Scientist: The target is a bacterial protein containing a TipAS antibiotic-recognition domain, and the binder is a 64-residue miniprotein.

Target sequence: MAKPKLRPRRDAMVPSPYQEARDELFQQIMQCGVIGCHPEDQKEWFDATMVYLSNRYPELKAPEFTELRTLGERFAQPTKKQTQEAAAV

Starting binder: RSRRFFYLNPLRLFIRKVRRNPKDKRRLYREYVRIFEEPARDDPEEERIVRKIIRVLRKVIRAL

The predicted pose of the binder on its target:
């Protein structure tokens, strides 16, 4: 039934649980200081954070959590620019 | 929707960072005080929780 092709005028207001979890994960990665830190500390942080997200977003399934962790781990890895530019000053 | 995992996860990360670089503990303390306080500014109940967490941060830097 695609009869109403309603696109919300403001792009507001229909975030999926996956989108909400992804946005929250990335916001936490940016704000809590996990970017660029030691790999063992990152692993422990992600282990705890995925448990938190699973409790908060019970409607998500295992493949979705696996994808979120993969995306988050890539986002939190130190890049040459993030680490070296900060150290250069 | 309630508080994110900000308060527990950053605390554990702070402790690990201080253990790795004890000479940076005062800088890390100031950084993490801001990390905990900023999300709580709009909520007095959260400020109470954050105040307790900041006491823990202070105890950690005194012990380490």
């Amino acid at each position: 039934m695609a009869k109403p092709k309603l696109r919300p005028r403001r792009d507001a207001m229909v975030p999926s649980p996956y989108q909400e979890a992804r946005d929250e994960l990335f916001q936490q990665i940016m704000q809590c200081g996990v970017i660029g830190c030691h790999p063992e500390d990152q692993k422990e942080w992600f282990d705890a954070t995925m448990v938190y997200l699973s409790n908060r977003y019970p409607e998500l399934k295992a493949p979705e959590f696996t994808e979120l962790r993969t995306l988050g781990e890539r986002f939190a890895q130190p890049t040459k620019k993030q680490t070296q530019e900060a150290a250069a000053v | 929707r309630s508080r994110r995992f900000f308060y527990l996860n950053p605390l554990r990360l702070f402790i690990r960072k201080v253990r790795r670089n004890p000479k940076d503990k005062r800088r890390l303390y100031r950084e993490y005080v801001r990390i905990f306080e900023e999300p709580a500014r709009d909520d007095p109940e959260e400020e109470r929780i954050v105040r307790k967490i900041i006491r823990v941060l202070r105890k950690v830097i005194r012990a380490l």

Where do they meet?

Colleague: On a mostly helical target surface that includes Gln28, Trp45, Tyr52, the acidic Asp41 and Glu44, and a loop from Cys32 to His38. The binder's first helix supplies most contacts. All structures and outcomes here are computed, not measured.

Scientist: Each round is compared with the best design so far, the template. What does the binder substitution Pro39Leu do?

Colleague: It is predicted to strengthen binding and is carried forward. Pro39, in the second helix, has no stable target contact, whereas leucine rests against the target's Gln31 and may also steady the helix. Binder Asn9 gains a hydrogen bond to target Gln28, though binder Arg12 loses its salt bridge to target Glu44.

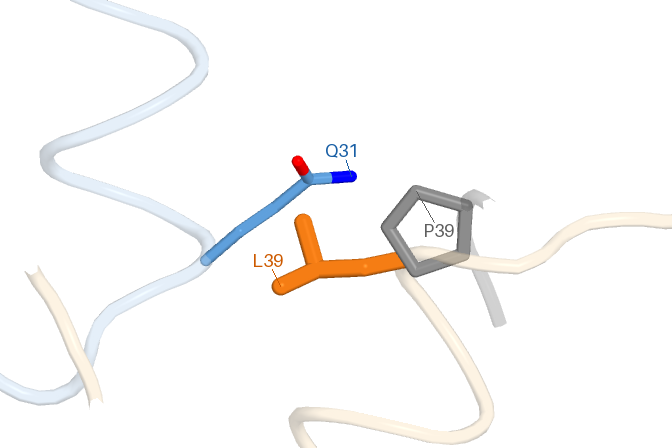
Pro39Leu, with the old side chain in gray, the new one in orange and target Gln31 in blue. Here and below, any dashes link polar atoms that lie close in one sampled model; only those that persist from model to model count as bonds in the text.

Scientist: What about Phe5Leu+Pro10Arg, in the first helix?

Colleague: Computed binding drops sharply. In the template, Phe5 lies against target Gln28, Thr49 and Tyr52, and Pro10 against target Cys32. The variant cannot be placed reliably, so either the lost ring or the bulky new charge could be responsible.

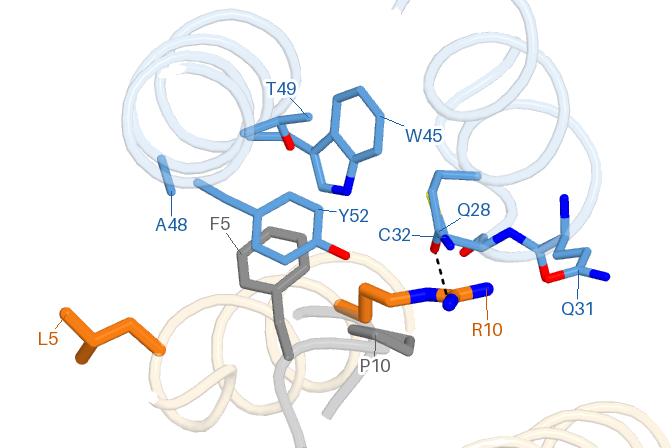
Phe5Leu+Pro10Arg, with target residues including Gln28, Cys32, Thr49 and Tyr52.

Scientist: And Val56Thr, in the third helix?

Colleague: It is predicted to be very damaging. Val56 makes no lasting target contact, and the variant's placement is uncertain. Contacts don't explain this, though a polar hydroxyl might disturb the binder's own fold.

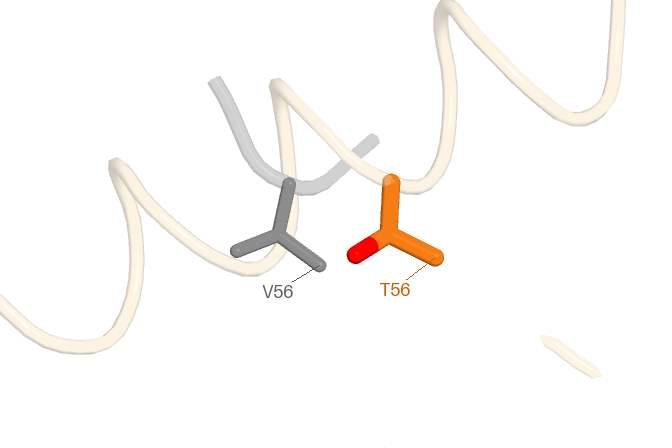
Val56Thr, with no target residue near enough to draw.

Scientist: How does Phe5Trp fare?

Colleague: It comes out behind in the prediction. Tryptophan meets the same target residues, Gln28, Thr49 and Tyr52, but binder Asn9 loses its hydrogen bond to target Gln28. The larger ring may shift its neighbours without finding new partners.

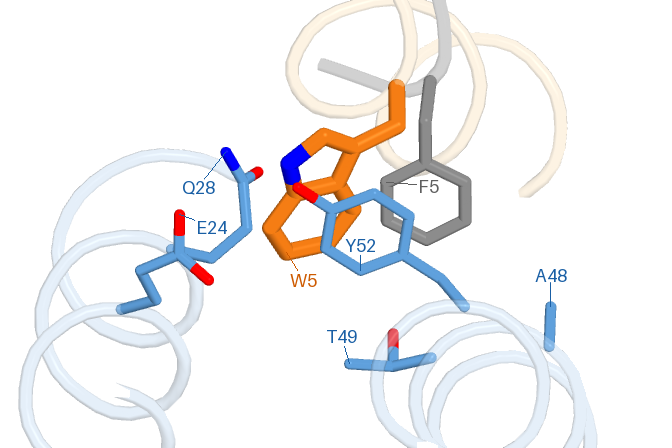
Phe5Trp, with target residues including Gln28, Thr49 and Tyr52.

Scientist: And next door, Phe6Gln?

Colleague: It is predicted to bind much more tightly and becomes the template. Phenylalanine lies against target Glu24, Gln28 and Tyr52, while glutamine only grazes Gln28. Further along, binder Arg12 regains its salt bridge to target Glu44, and binder Leu13 reaches target Asp41. Removing a bulky ring from this fairly polar patch may let the helix seat better.

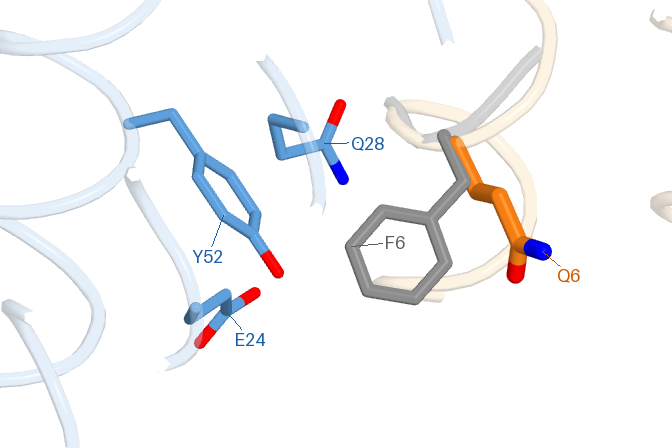
Phe6Gln, with target Glu24, Gln28 and Tyr52.

Scientist: What comes of Lys25Ala+Ile61Val?

Colleague: The pair is predicted to be tolerated, with no real gain, so the template stays. These positions, in the second and third helices, hold no consistent target contact before or after. Binder Arg12 loses its salt bridge, suggesting that it is dispensable.

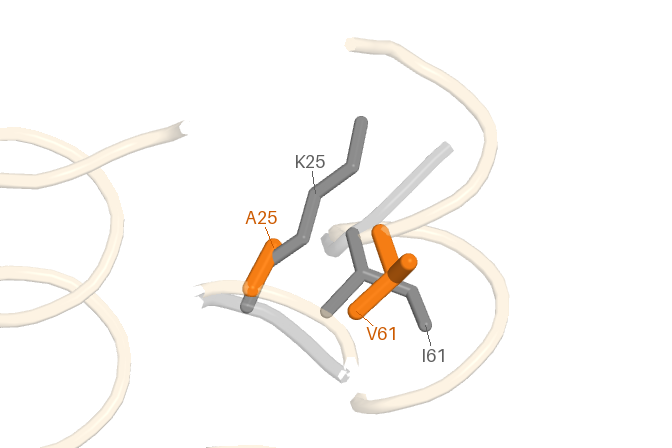
Lys25Ala+Ile61Val, with no target residue within drawing range.

Scientist: And Glu46Asp?

Colleague: Computed binding is about level, and the template stands. Neither acid engages the target from this third-helix position. Binder Leu13 loses its contact with target Asp41 at no apparent cost.

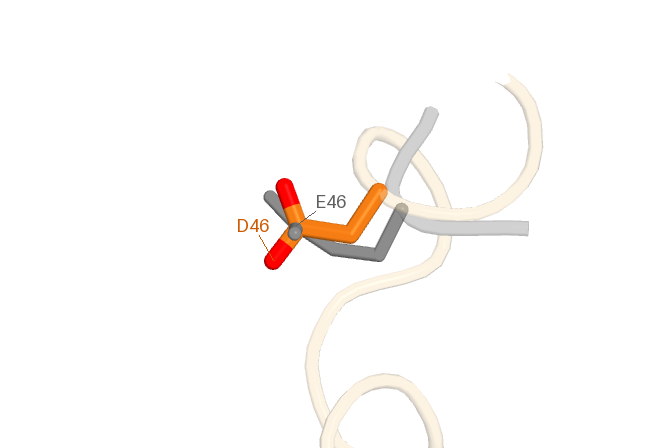
Glu46Asp, with no target residue close enough to show.

Scientist: What happens with Pro10Thr+Asn21Glu?

Colleague: The pair is predicted to be advantageous, and both join the template. Thr10 keeps proline's contact with target Cys32, while loop position 21 has no regular partner either way. Binder Gln6 now lies against target Gln28 and hydrogen-bonds to Gln31. Binder Leu13 gains target Cys32, though binder Asn9 lets go of target Trp45. Replacing proline may relax the helix, but this round cannot separate the substitutions.

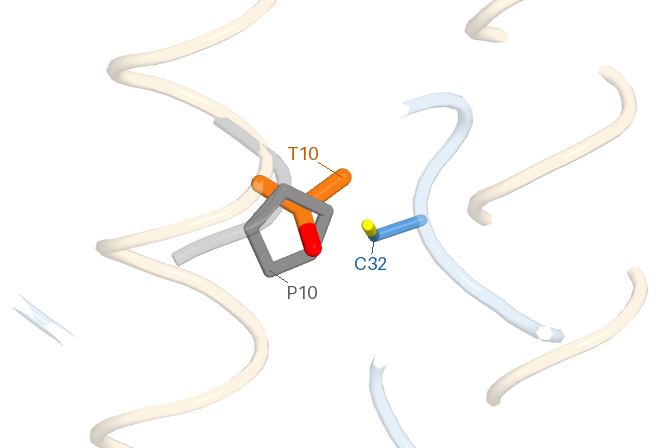
Pro10Thr, with target Cys32.

Scientist: What about Ser2Pro, in the opening loop?

Colleague: It is predicted to be neutral and is not kept. Proline still rests on target Tyr52 but lacks serine's hydrogen bond to it, so that bond seems to matter little.

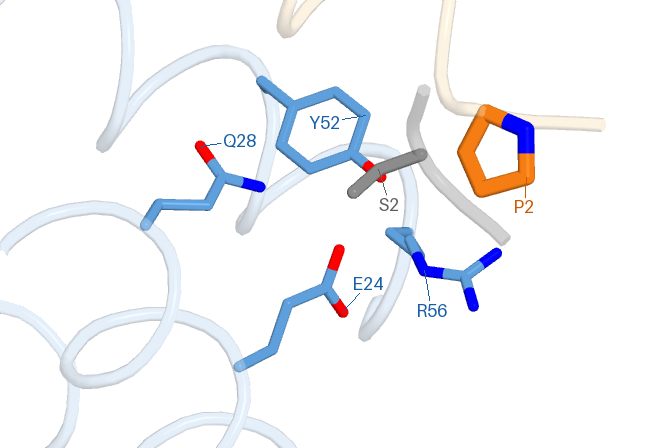
Ser2Pro, with target Glu24, Gln28, Tyr52 and Arg56.

Scientist: How does Thr10Asn compare?

Colleague: It is predicted to bind far more weakly. Asparagine still meets target Cys32 and adds hydrogen bonds to target Gln28 and Trp45. However, binder Phe5 and Asn9 lose their hold on target Thr49, and binder Gln6 switches its hydrogen bond from target Gln31 to Thr49. Binder Arg3 also nears the like-charged target Arg56. The new bonds may pull the helix out of position.

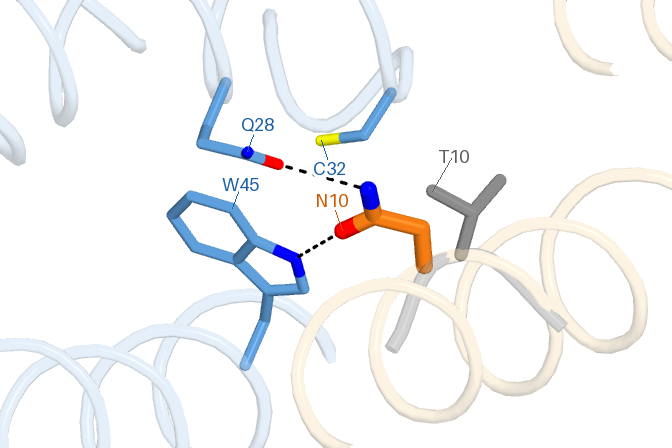
Thr10Asn, with target Gln28, Cys32 and Trp45.

Scientist: And Leu13Phe, a helical turn along?

Colleague: Computed binding goes down steeply. Leucine nestles among target Cys32, Val34, Asp41 and Trp45. Phenylalanine trades Cys32 for target Cys37, and binder Phe5 loses target Ala48. This largely hydrophobic pocket appears too snug for the ring.

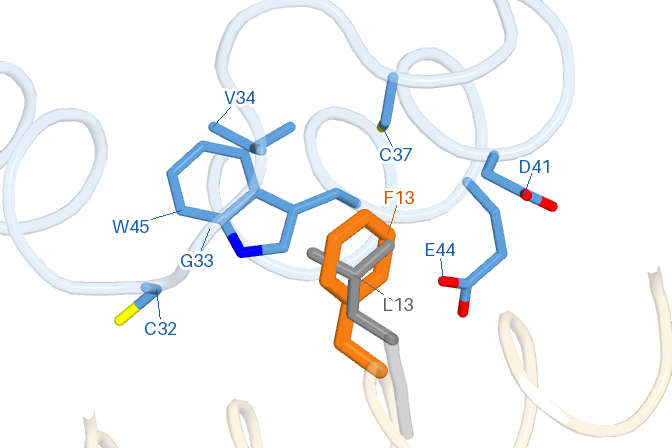
Leu13Phe, with target residues including Cys32, Val34, Cys37 and Trp45.

Scientist: What does Arg1His do?

Colleague: It comes out about even in the prediction, so Arg1 stays. Arginine's hydrogen bond to target Gln27 gives way to a glancing contact with target Arg56, suggesting that this chain end contributes little.

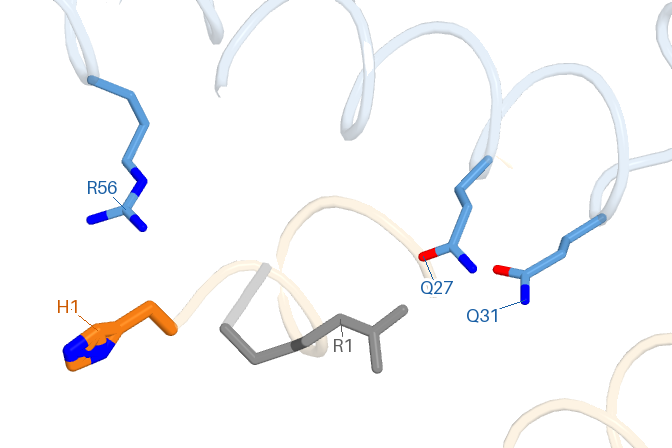
Arg1His, with target Gln27, Gln31 and Arg56.

Scientist: And Thr10Phe+Arg16Tyr?

Colleague: Together they are predicted to weaken binding greatly. In the template, Thr10 touches target Cys32, while Arg16 lies along target Asp41 and Glu44, forming a salt bridge with Asp41. No dependable arrangement emerges for the variant. Crowding at position 10 and lost charge at 16 are both plausible causes.

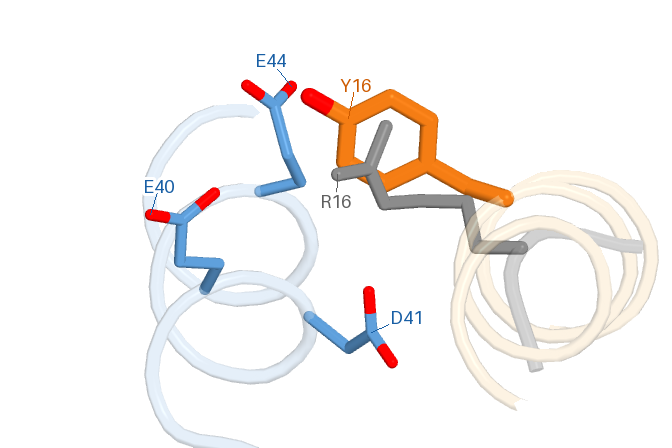
Arg16Tyr, overlaid on the template's pose, with target Glu40, Asp41 and Glu44.

Scientist: What about Lys17Glu+Tyr32Phe?

Colleague: This pair falls far behind in the prediction. Lys17 hydrogen-bonds to the backbone of target Gly33 and leans on target Cys37. Binder Tyr32, in the second helix, bonds to the backbone of target Cys32. The variant's contacts are uncertain, but neither new side chain can donate those hydrogen bonds.

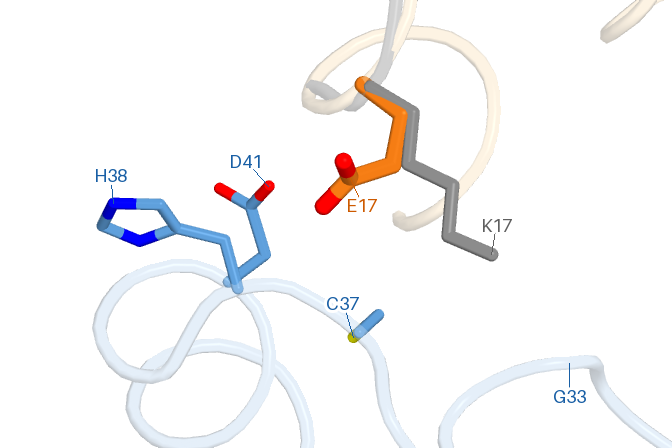
Lys17Glu, overlaid on the template's pose, with target Gly33, Cys37, His38 and Asp41.

Scientist: How about Arg20Asn, at the end of the first helix?

Colleague: Computed binding goes down. Arginine rests on target His38, hydrogen-bonds to it and forms a salt bridge with target Asp41. Asparagine only hydrogen-bonds to Asp41, presumably lacking the reach and charge for more.

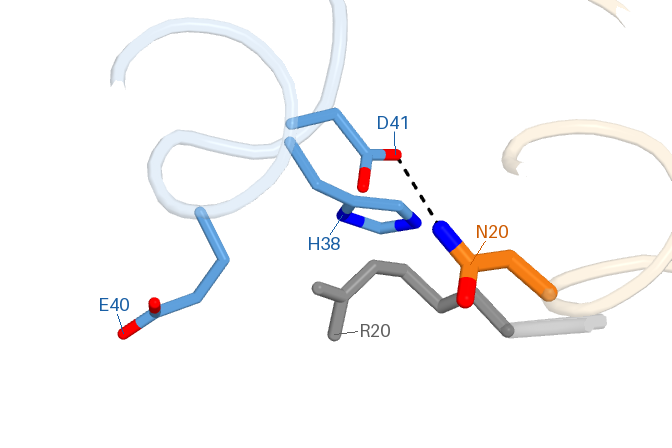
Arg20Asn, with target His38, Glu40 and Asp41.

Scientist: And Thr10Ser?

Colleague: It is predicted to bind more weakly. Serine merely brushes target Cys32, which suggests that threonine's methyl group supplies useful packing.

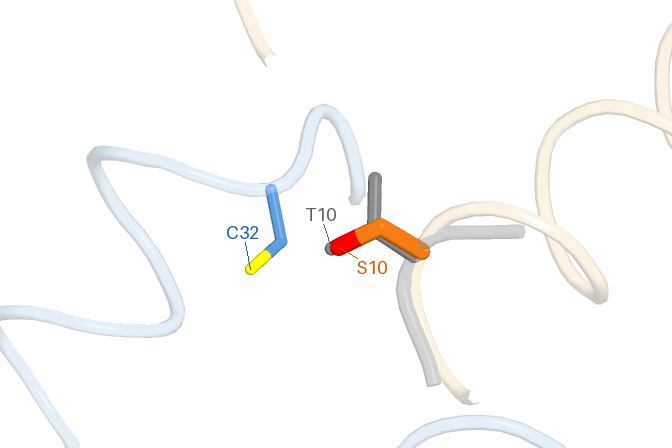
Thr10Ser, with target Cys32.

Scientist: What does Lys17Ala do?

Colleague: It is predicted to be severely damaging. Alanine gives up target Gly33 and Cys37 and only skims target Asp41. Binder Tyr32 also loses its backbone hydrogen bond to target Cys32, so lysine probably helps hold the whole target loop against the binder.

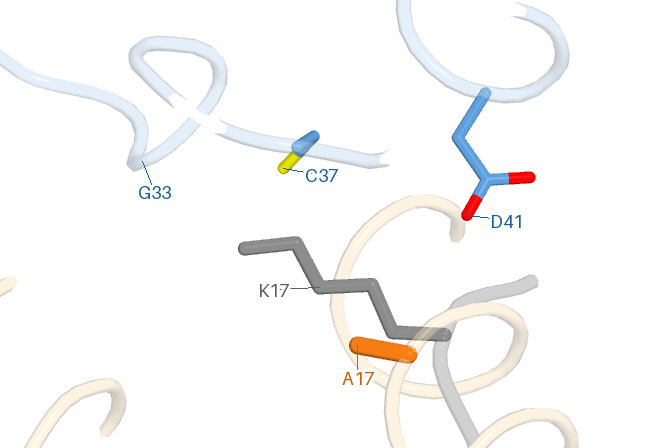
Lys17Ala, with target Gly33, Cys37 and Asp41.

Scientist: And Leu13Lys?

Colleague: Computed binding falls a long way. The variant has no trustworthy placement, plausibly because a charge is costly to bury where leucine meets target Cys32, Val34 and Trp45, even with the target's Asp41 nearby.

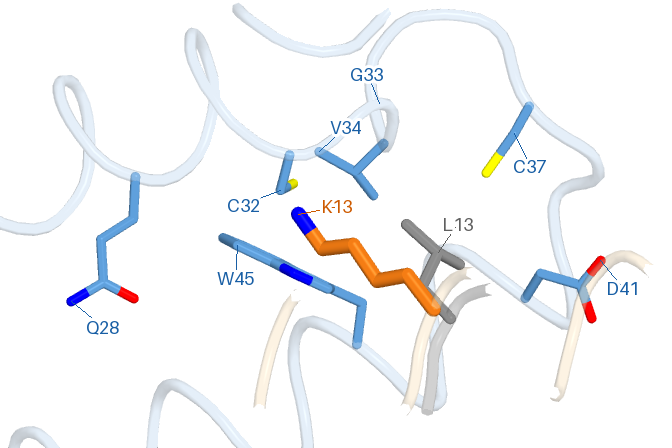
Leu13Lys, overlaid on the template's pose, with target residues including Cys32, Val34, Asp41 and Trp45.

Scientist: How does Arg20Phe fare?

Colleague: It comes out far behind in the prediction. Its position on the target is unresolved, but phenylalanine can provide neither the hydrogen bond to target His38 nor the salt bridge to Asp41, which may explain the loss.

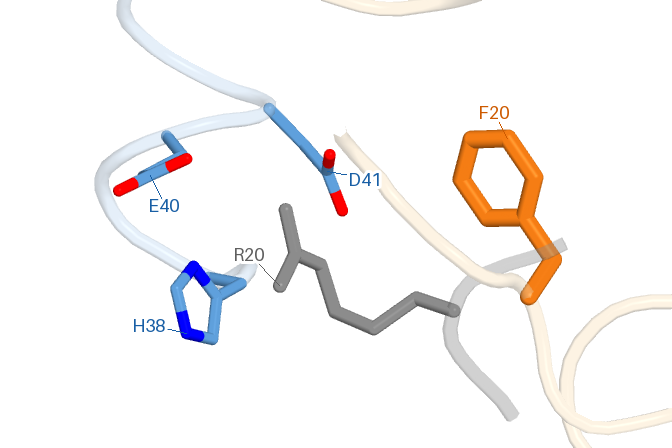
Arg20Phe, overlaid on the template's pose, with target His38, Glu40 and Asp41.

Scientist: Which design is best overall?

Colleague: The one carrying Phe6Gln+Pro10Thr+Asn21Glu+Pro39Leu. It is predicted to bind far more tightly than the start, with a confidently modelled interface.

Final binder: RSRRFQYLNTLRLFIRKVRREPKDKRRLYREYVRIFEELARDDPEEERIVRKIIRVLRKVIRAL

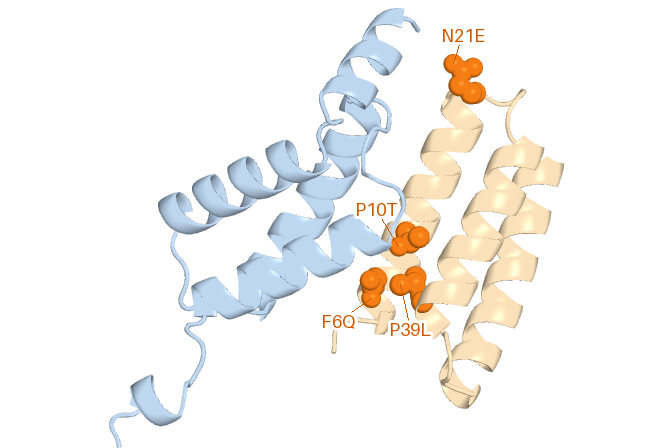
The final complex, with the target in pale blue, the binder in pale orange and the side chains that differ from the start as orange spheres.

Scientist: So what does this target want from a binder?

Colleague: The predictions favor a first helix with closely fitted side chains: Phe5 against target Ala48, Thr49 and Tyr52, a compact Thr10 on target Cys32, and Leu13 in the pocket by target Val34 and Trp45. At position 6 they prefer polar glutamine to phenylalanine.

Further along, they favor long, positive side chains, with Lys17 at the target's Gly33 backbone and Arg20 at its His38 and Asp41. Binder Arg16 fits that pattern, though it is never changed alone. From the second helix, Tyr32 and Ile35 meet target Cys32, and Leu39 adds packing against target Gln31.

They disfavor tryptophan at 5, serine or asparagine at 10, a ring or positive charge at 13, loss of the basic residues at 17 and 20, and threonine at 56, even away from the interface.